Q: The target is a BTB domain-containing protein from Bilateria, possibly just one domain of it: MNLMDSENRVVLNVGGIRHETYKATLKKIPATRLSRLTEALANYDPILNEYFFDRHPGVFAQVLNYYRTGKLHYPTDVCGPLFEEELEFWGLDSNQVEPCCWMTYTQVSVTTYK

The starting antibody Fv is: VH: QVQLQESGPGLVAPSQSLSITCTVSGFSIAPYSMNWVRQPPGKGLEWLGMIDAFGRTYYNSALKSRLSISKDNSKSQVFLKMNSLHTDDTARYYCARLSRNKKTYWGQGTTVTVSS VL: DIVLTQSPASLSASVGETVTITCRASGNVYNLLAWYQQKQGKSPQLLVYYASNLKDGVPSRFSGSGSGTQYSLKINSLQPDDFGSYYCQHIDRKSTFGGGTKLEIK

Predicted complex (target, then binder):
């Protein structure tokens, strides 16, 4: 029996959008910002019991799904350089972008790196 | 400062197995794909395989049956094993963080000679 | 697996000349194509990524171009430091290198 389902979950507020997932999901990729969350961090709010990140929520949705599924998709509403900066903040490898996103991702990245 | 350091046996007899360790400092290997590449003397680069953040492995199709790649995130080490060695496996073996973008890092490589 | 065919396999040129190395892919690589320089006894060094973007610190006399299955590296006004081997690379889950081009002083 689990001790309490709420004890196994974590709330992440990214750019004002709240996301909830299991703590175990975030441990799937060690040595990343999300895998090292502790309540001792300055961005932990003990009243709301959540972590706040002033980062792009659209990119974060794909980041979180990468932990969930092992598949990283490119959110087409951001430019490639911005996407790569967000992945660097989260400590993730942009090489993992799924093949279905290659055409769009490379066009945006190449165009903005003139 | 990023450093990738390969350590291998130097000389190995044919039909034996090769084991090489890559020790990485300056970044955590856990979230990145780590690659093995070899270069026979006087010849070009040949990609051997890779291990990703989830421990999934991908290999050069021509060598797949003889290769095994693993890692230990806590020790910051990536391992290459190659079975059934042949003299044609004589090469400099590199570990590398290869990237579609500009963030690539290579080790200095270690020479492995397969000879009786 | 994608196969990359580089040409020429070797090339002799003088300081000050302009040279072009080509890389043909067996299928569309969507500009996921890099160029490396390798000096004898050294590890490969990245020059170009995304087909045409120069890595920081690479002289502007280097340029990459191409799309689809056809890519090239051009070196204007060769310098003594430019002699060595050049490789194209494609990376997705798997990686592939071209056969290499030796650039030698004439």
């Amino acid at each position: 029996m689990n001790l309490m389902d709420s004890e196994n979950r974590v709330v992440l507020n990214v750019g004002g959008i709240r996301h909830e997932t299991y703590k175990a999901t975030l441990k799937k990729i060690p040595a990343t910002r999300l895998s090292r969350l502790t309540e001792a961090l300055a961005n932990y709010d003990p009243i709301l019991n959540e972590y706040f990140f002033d980062r792009h929520p659209g990119v974060f949705a794909q980041v979180l799904n990468y932990y969930r599924t092992g598949k990283l998709h490119y959110p087409t509403d951001v430019c490639g350089p911005l996407f790569e900066e967000e992945l660097e903040f989260w400590g993730l490898d942009s090489n993992q972008v799924e093949p279905c996103c290659w055409m769009t991702y490379t066009q945006v990245s190449v165009t903005t790196y003139k | 400062q990023v450093q990738l350091q390969e350590s291998g046996p130097g000389l190995v007899a044919p039909s034996q197995s090769l084991s090489i360790t890559c020790t990485v400092s300056g970044f955590s290997i856990a979230p990145y794909s780590m690659n093995w590449v070899r270069q026979p003397p006087g010849k070009g680069l040949e990609w051997l395989g890779m291990i990703d953040a989830f421990g999934r492995t991908y290999y050069n199709s021509a060598l797949k049956s003889r290769l095994s790649i693993s890692k230990d995130n806590s020790k910051s080490q990536v391992f290459l094993k190659m079975n059934s060695l042949h003299t044609d496996d004589t090469a400099r073996y590199y570990c590398a963080r290869l990237s579609r973008n500009k963030k690539t890092y290579w080790g200095q490589g270690t020479t492995v000679t397969v000879s009786s | 697996d994608i196969v990359l065919t580089q040409s020429p396999a070797s090339l002799s040129a003088s300081v000050g000349e302009t040279v072009t190395i080509t890389c043909r892919a067996s299928g569309n690589v969507y500009n996921l194509l890099a160029w490396y320089q390798q000096k004898q006894g050294k590890s490969p060094q990245l020059l170009v990524y995304y087909a045409s973007n120069l890595k920081d610190g690479v002289p502007s006399r280097f340029s990459g171009s191409g799309s689809g299955t056809q890519y090239s590296l051009k070196i204007n006004s060769l310098q003594p430091d430019d002699f060595g081997s050049y490789y194209c690379q494609h990376i997705d889950r798997k990686s592939t290198f071209g056969g290499g081009t030796k650039l030698e002083i004439k």

A: Every effect described here comes from comparing computationally predicted structures, so neither the contacts nor the outcomes are measured.

Q: With each chain numbered sequentially, H: and L: marking the binder's heavy and light chains, and target residues unprefixed, the first trial is H:Tyr32His with H:Asn101His. H:Tyr32 rests against Asp93, and H:Asn101 hydrogen-bonds to Ser94. What happens?

A: The pair is predicted to be tolerated. H:His32 hydrogen-bonds to Asp93, while H:His101 trades Ser94 for contact with Glu84. Gains and losses seem to cancel, and the starting design remains the baseline.

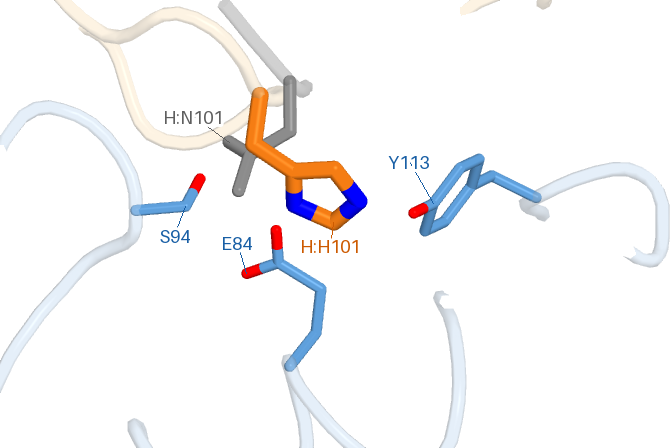
H:Asn101His near Glu84, Ser94 and Tyr113, with the old side chain gray, the new one orange and target residues blue. Each close-up shows one of several predicted models, with close polar atoms joined by dashes; the text goes by what most predictions agree on, which may be fewer bonds.

Q: What about H:Ser33Phe, H:Asp52Asn and H:Leu98Tyr? H:Ser33 hydrogen-bonds to Gln96 and, through its backbone, to Asp93. H:Asp52 grazes Gln96, and the H:Leu98 backbone bonds to Asn95.

A: The modelled interaction gets much weaker. H:Phe33 presses against Asn95 and Gln96, but the serine's side-chain bond goes, as do the H:98 backbone bond and the bond from H:Arg56 to Gly70. Two added rings may crowd this polar loop of the target.

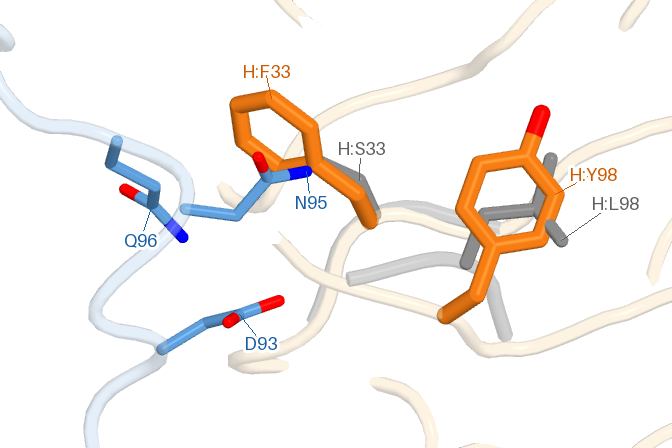
H:Ser33Phe and H:Leu98Tyr beside Asp93, Asn95 and Gln96.

Q: H:Arg56 in CDR-H2 hydrogen-bonds to the Gly70 backbone, and H:Asn101 to Ser94. How do H:Arg56Tyr and H:Asn101Gly fare?

A: They are predicted to be severely damaging. No reliable binding arrangement emerges, so any explanation is tentative, but both side chains that made those bonds are gone.

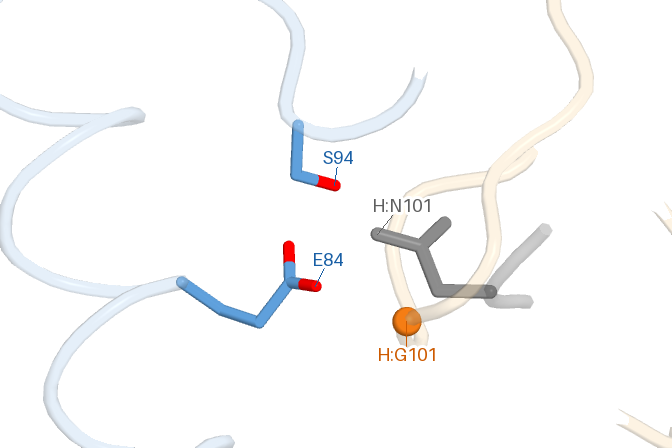
H:Asn101Gly with Glu84 and Ser94.

Q: Next come L:Asn31Arg, L:Ile91Phe and L:Asp92Met. The first two positions make no lasting contact, and L:Asp92 lies against Trp102.

A: The modelled interaction gets stronger, and this becomes the baseline. L:Arg31 reaches Val110, L:Phe91 meets Asn95, and L:Met92 stays against Trp102. Longer side chains probably fill unused space, and methionine suits an aromatic neighbour better than a charged carboxylate does, though the credit is shared.

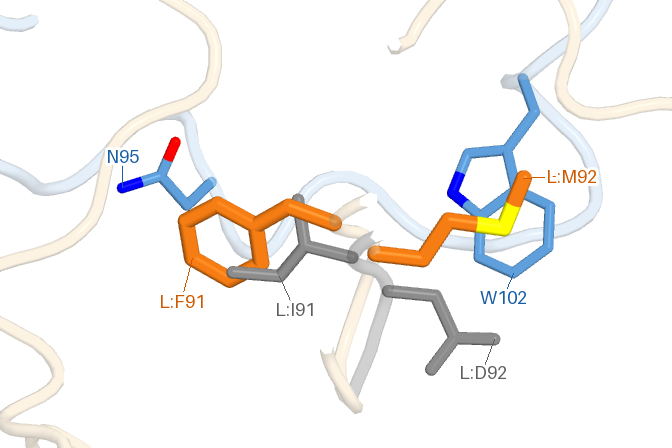
L:Asp92Met and L:Ile91Phe beside Asn95 and Trp102.

Q: H:Phe54 nestles against Ile29, Tyr66 and Gly70, next to the bond from H:Arg56 to Gly70. What do H:Phe54Trp and H:Arg56Leu do?

A: The predicted damage is large. H:Trp54 keeps those neighbours, adds Lys28 and hydrogen-bonds to Tyr66, but H:Leu56 loses hold of the target. Leucine cannot donate a side-chain hydrogen bond, which may outweigh anything the larger ring offers.

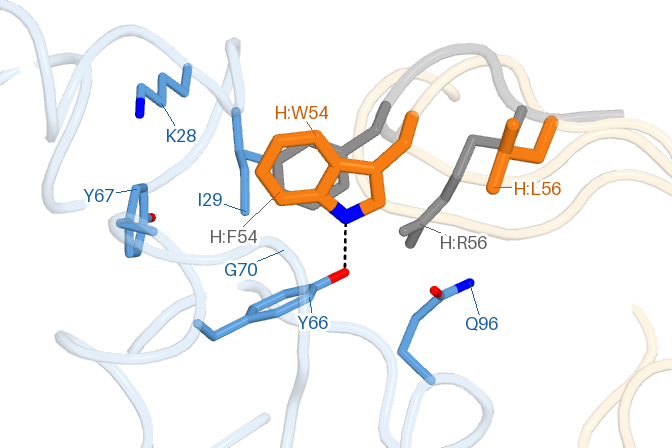
H:Phe54Trp and H:Arg56Leu among Lys28, Ile29, Tyr66 and Gly70.

Q: And H:Ser28Ile with H:Ser33Asn? In CDR-H1, H:Ser28 brushes Ala31, while H:Ser33 bonds to Asp93 and Gln96.

A: The modelled interaction gets weaker. H:Ile28 settles against Ala31. H:Asn33 keeps the backbone bond to Asp93 and the bond to Gln96, but loses the side-chain bond to Asp93. Even asparagine may be too large here.

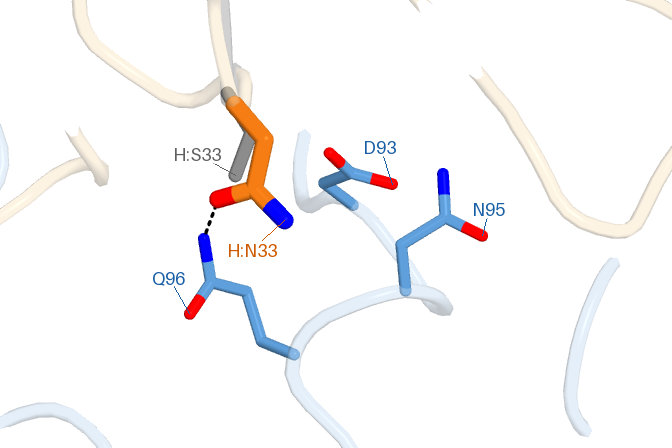
H:Ser33Asn facing Asp93, Asn95 and Gln96.

Q: H:Phe54Asn alters the ring lying against Ile29, Tyr66 and Gly70. H:Arg100Ser alters a CDR-H3 residue that bonds to Ser94 and Asn95. What is the result?

A: Together they are predicted to be highly damaging, and the complex has no dependable placement. Small polar side chains plausibly leave both surfaces uncovered.

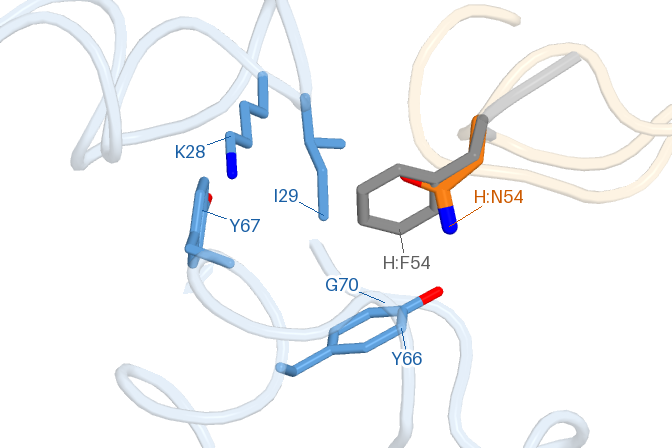
H:Phe54Asn near Ile29, Tyr66 and Gly70.

Q: Consider H:Asp52His, L:Phe91Glu and L:Arg93Lys. H:Asp52 skims Gln96, L:Phe91 contacts Asn95, and L:Arg93 forms a salt bridge with Glu98.

A: The modelled interaction gets far weaker, and the binder's position becomes uncertain. Putting a carboxylate in place of a ring near an already acidic loop is one possible cause, but the three effects cannot be separated.

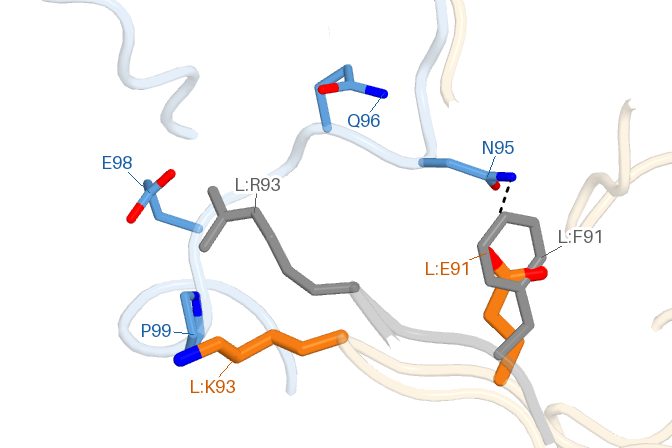
L:Arg93Lys and L:Phe91Glu around Asn95, Glu98 and Pro99.

Q: What of H:Tyr32Arg, H:Leu98Tyr and H:Arg100Lys? H:Tyr32 touches Asp93, the H:Leu98 backbone bonds to Asn95, and H:Arg100 bonds to Ser94 and Asn95.

A: These are predicted to be tolerated, and the baseline stands. H:Arg32 bonds to the Gly91 backbone, H:Tyr98 keeps its backbone bond, and H:Lys100 moves against Tyr105. H:Ser33 loses its bonds to Asp93. The arginine's bonds at H:100 therefore look replaceable, and H:Tyr98 is not always harmful.

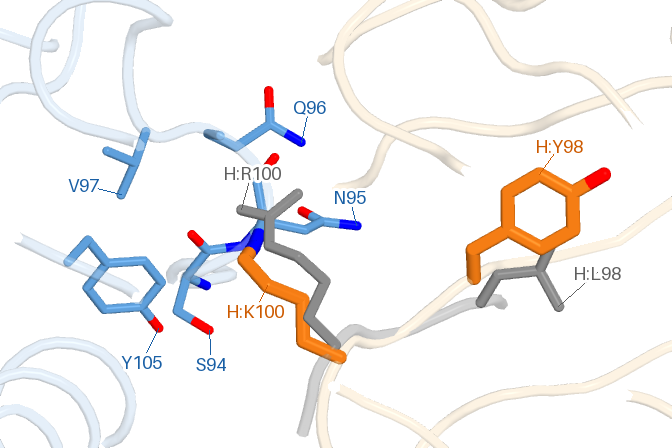
H:Arg100Lys and H:Leu98Tyr near Ser94, Asn95 and Tyr105.

Q: H:Ser33 bonds to Asp93 and Gln96, and H:Ser99 only grazes Asn95. How does H:Ser33Gly with H:Ser99Gly turn out?

A: The pair is predicted to be advantageous and joins the baseline. H:Gly33 retains just the backbone bond to Asp93, H:Gly99 still grazes Asn95, and the H:Leu98 backbone bond disappears. The contacts do not explain the gain; perhaps glycine lets the loops fit more comfortably.

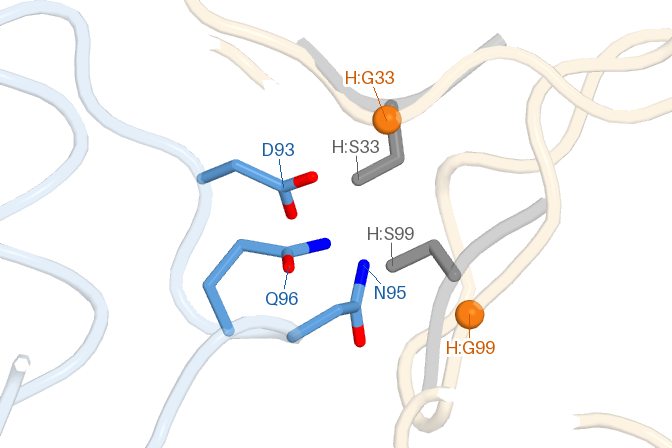
H:Ser33Gly and H:Ser99Gly beside Asp93, Asn95 and Gln96.

Q: Now take H:Ser28Phe, H:Arg56Leu and H:Asn101Val. The old residues respectively brush Ala31, bond to Gly70 and bond to Ser94.

A: A much weaker interaction is modelled. H:Phe28 reaches Ala31 and Arg36, and H:Val101 touches Glu84, but H:Leu56 again makes no lasting contact. Nonpolar contacts at the edges apparently fail to repay the lost hydrogen bonds.

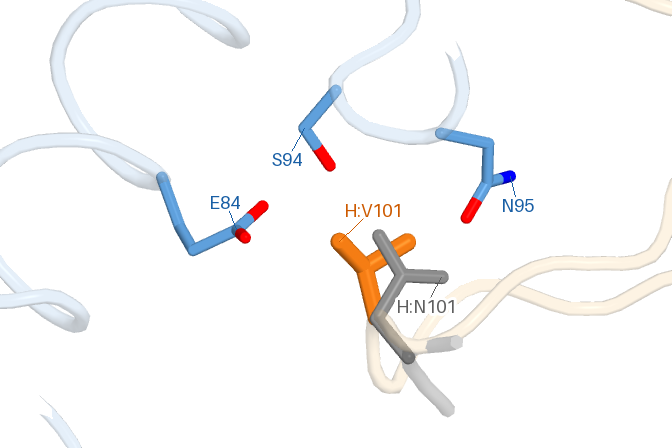
H:Asn101Val near Glu84, Ser94 and Asn95.

Q: What about H:Arg100Ile, L:Tyr30Gly and L:Leu32Gly? H:Arg100 bonds to Ser94 and Asn95. L:Tyr30 touches Met103, with a backbone bond to Thr106, and L:Leu32 rests against Trp102 and Thr106.

A: The modelled interaction gets stronger, giving a new baseline. H:Ile100 keeps a backbone bond to Asn95 and lies against Trp102. The glycines make little contact, but L:Arg31 gains Thr106, L:Tyr50 sits closer against Glu84, and the L:Phe91 backbone bonds to Trp102. Trimming CDR-L1 may let its neighbours approach the helix, while isoleucine supplies a nonpolar partner for the tryptophan.

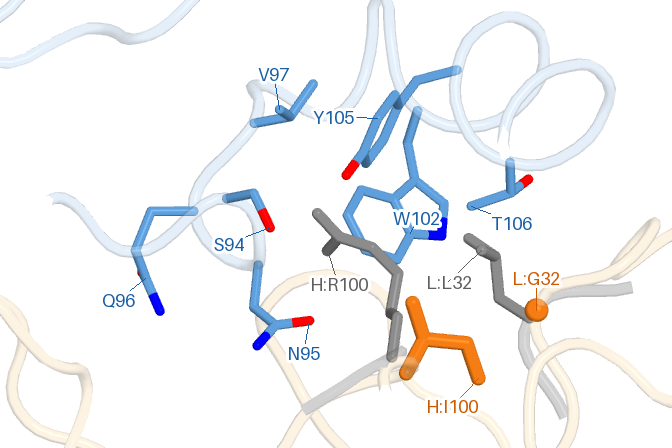
H:Arg100Ile and L:Leu32Gly around Asn95, Trp102 and Thr106.

Q: H:Ser28 and H:Leu98 have only glancing contact, with Ala31 and Asn95 respectively. What follows from H:Ser28Phe and H:Leu98Gly?

A: Predicted binding is essentially unchanged, so neither is kept. H:Phe28 leans on Ala31, H:Gly98 remains marginal, and L:Tyr50 loses Glu84. Since H:Phe28 is tolerated here, the earlier loss involving it more likely came from H:Arg56Leu or H:Asn101Val.

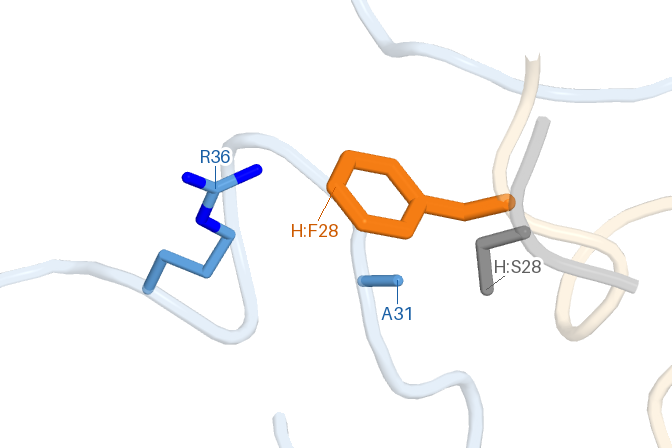
H:Ser28Phe beside Ala31 and Arg36.

Q: And H:Phe54Ala, H:Arg56Asn and L:Val29Ile? H:Phe54 contacts Lys28, Ile29, Tyr66 and Gly70, H:Arg56 bonds to Gly70, and L:Val29 skims Met103.

A: This set is predicted to be very damaging. Both shortened CDR-H2 residues disengage, L:Ile29 adds nothing, and several light-chain contacts fade. Asparagine can donate a hydrogen bond but probably lacks arginine's reach.

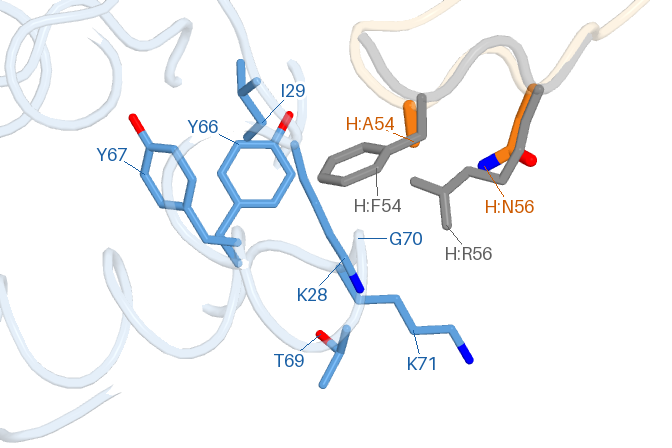
H:Phe54Ala and H:Arg56Asn facing Lys28, Ile29, Tyr66 and Gly70.

Q: The next trial is H:Tyr32Ser, H:Gly99Tyr and L:Gly30Gln. H:Tyr32 rests against Asp93, H:Gly99 grazes Asn95, and L:Gly30 grazes Met103 and Gln107.

A: The modelled interaction weakens sharply. H:Ser32 hardly reaches Asp93. H:Tyr99 meets Asp93 and Asn95, and L:Gln30 meets Trp102 and Met103, yet the light-chain contacts gained in the current baseline vanish. Refilling the glycine positions may push the binder away from its closer fit.

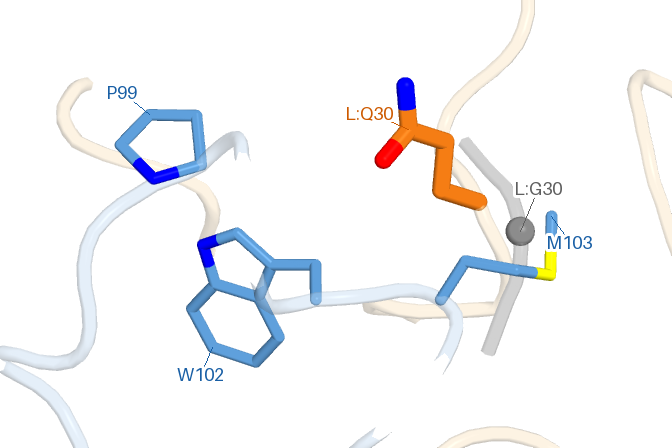
L:Gly30Gln near Pro99, Trp102 and Met103, with the old binder overlaid on the new pose.

Q: How about H:Tyr32Leu, H:Leu98Arg and L:Phe91Ser? H:Tyr32 touches Asp93, H:Leu98 brushes Asn95, and L:Phe91 lies against Asn95 and Trp102, with a backbone bond to the latter.

A: Heavy damage is predicted. H:Arg98 contacts Asn95, but H:Leu32 and L:Ser91 keep only faint contact, and H:Ile100 loses its bond to Asn95. Removing the ring at L:91 probably leaves a gap in the middle of the interface.

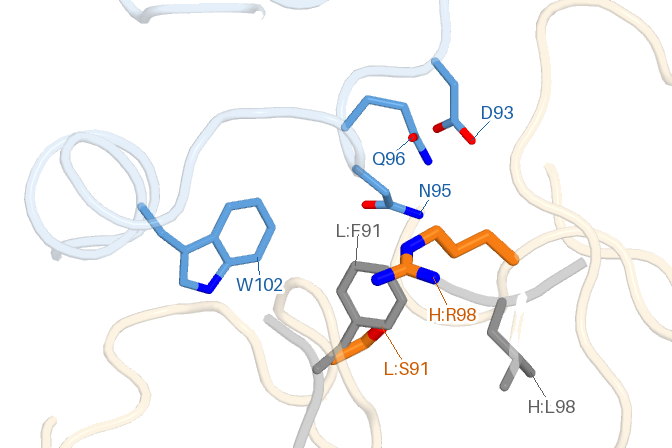
L:Phe91Ser and H:Leu98Arg around Asp93, Asn95 and Trp102.

Q: H:Pro31 touches Thr32, the H:Gly33 backbone bonds to Asp93, and L:Phe91 engages Asn95 and Trp102. What do H:Pro31Lys, H:Gly33Val and L:Phe91Tyr bring?

A: The modelled interaction gets much weaker. All those contacts persist, H:Lys31 adds a bond to the Ala31 backbone, and H:Val33 touches Gln96. Elsewhere, L:Tyr50 loosens from Glu84 and L:Met92 from Pro99. The contacts explain little, though the result fits the idea that H:33 has scant room.

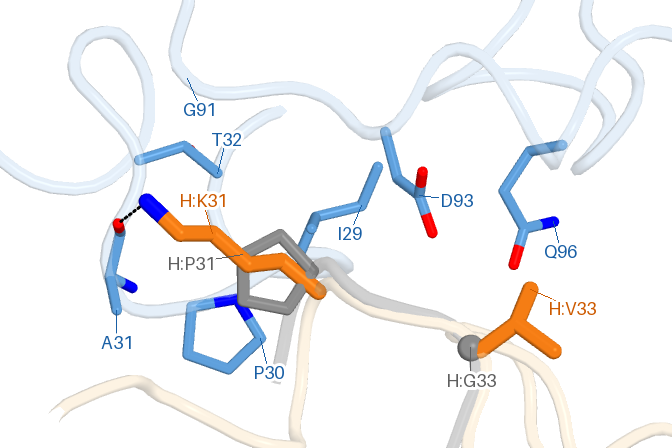
H:Pro31Lys and H:Gly33Val near Ala31, Thr32, Asp93 and Gln96.

Q: What happens with H:Ala53Val, H:Phe54Ile and L:Arg31Asp? H:Ala53 skirts Lys28, Ile29 and Tyr66, H:Phe54 covers those and Gly70, and L:Arg31 lies along Thr106 and Gln107.

A: They are predicted to be strongly damaging. H:Val53 reaches Ile29 and Gln96, and L:Asp31 forms a salt bridge with Lys114, but H:Ile54 retains only Gly70. H:Arg56 leaves Gly70 for Glu98, close to the like-charged Lys71, and H:Gly33 loses Asp93. Branched side chains seem a poor replacement for the flat ring's fit.

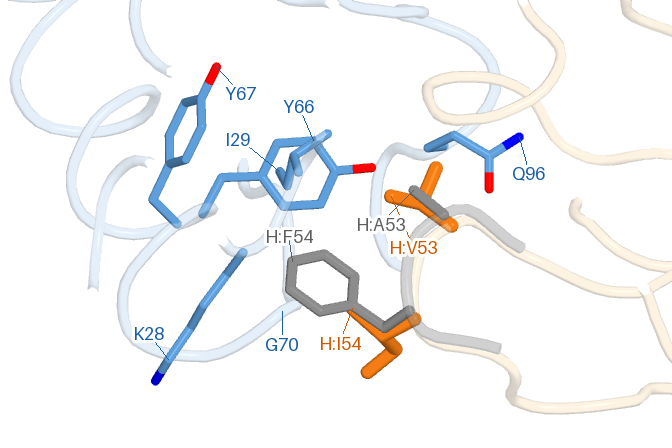
H:Phe54Ile and H:Ala53Val among Ile29, Tyr66, Gly70 and Gln96.

Q: Which design comes out best overall?

A: It carries H:Ser33Gly, H:Ser99Gly, H:Arg100Ile, L:Tyr30Gly, L:Asn31Arg, L:Leu32Gly, L:Ile91Phe and L:Asp92Met. Its modelled interaction is far stronger than the starting design's, and its interface is predicted with confidence. The sequence is: VH: QVQLQESGPGLVAPSQSLSITCTVSGFSIAPYGMNWVRQPPGKGLEWLGMIDAFGRTYYNSALKSRLSISKDNSKSQVFLKMNSLHTDDTARYYCARLGINKKTYWGQGTTVTVSS VL: DIVLTQSPASLSASVGETVTITCRASGNVGRGLAWYQQKQGKSPQLLVYYASNLKDGVPSRFSGSGSGTQYSLKINSLQPDDFGSYYCQHFMRKSTFGGGTKLEIK

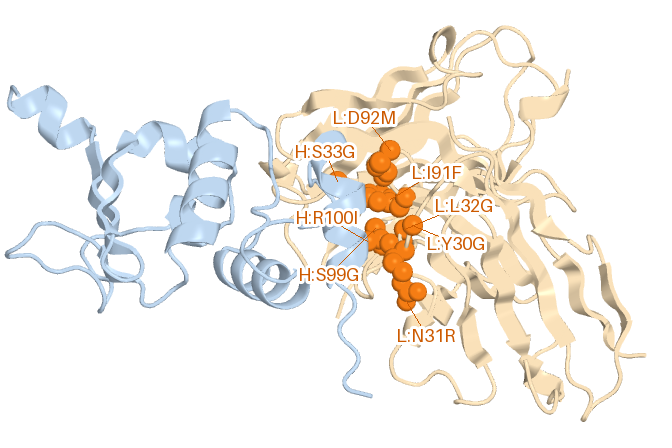
The final complex, with the target pale blue, the binder pale orange and side chains that differ from the start as orange spheres.

Q: What does this target want from a binder?

A: The predictions favor two anchoring regions. In one, H:Phe54 covers Ile29, Tyr66 and their neighbours, while the long H:Arg56 hydrogen-bonds to the Gly70 backbone. In the other, nonpolar H:Ile100, L:Phe91 and L:Met92 gather around Trp102. Between them, the backbones of H:33 and H:100 bond to Asp93 and Asn95. Around these, L:Arg93 and H:Lys103 pair with Glu98 and Glu88, L:Tyr50 bonds to Glu84, and L:Arg31 lies along Thr106 and Gln107.

The predictions also favor glycine at H:33, H:99, L:30 and L:32, probably because it allows a close approach. They disfavor anything larger than serine at H:33, and every trial replacing H:Phe54, H:Arg56 or L:Phe91 is much weaker in the models. Because substitutions always come in groups, these single-position preferences remain inferences, and a new contact is no sure sign of stronger predicted binding.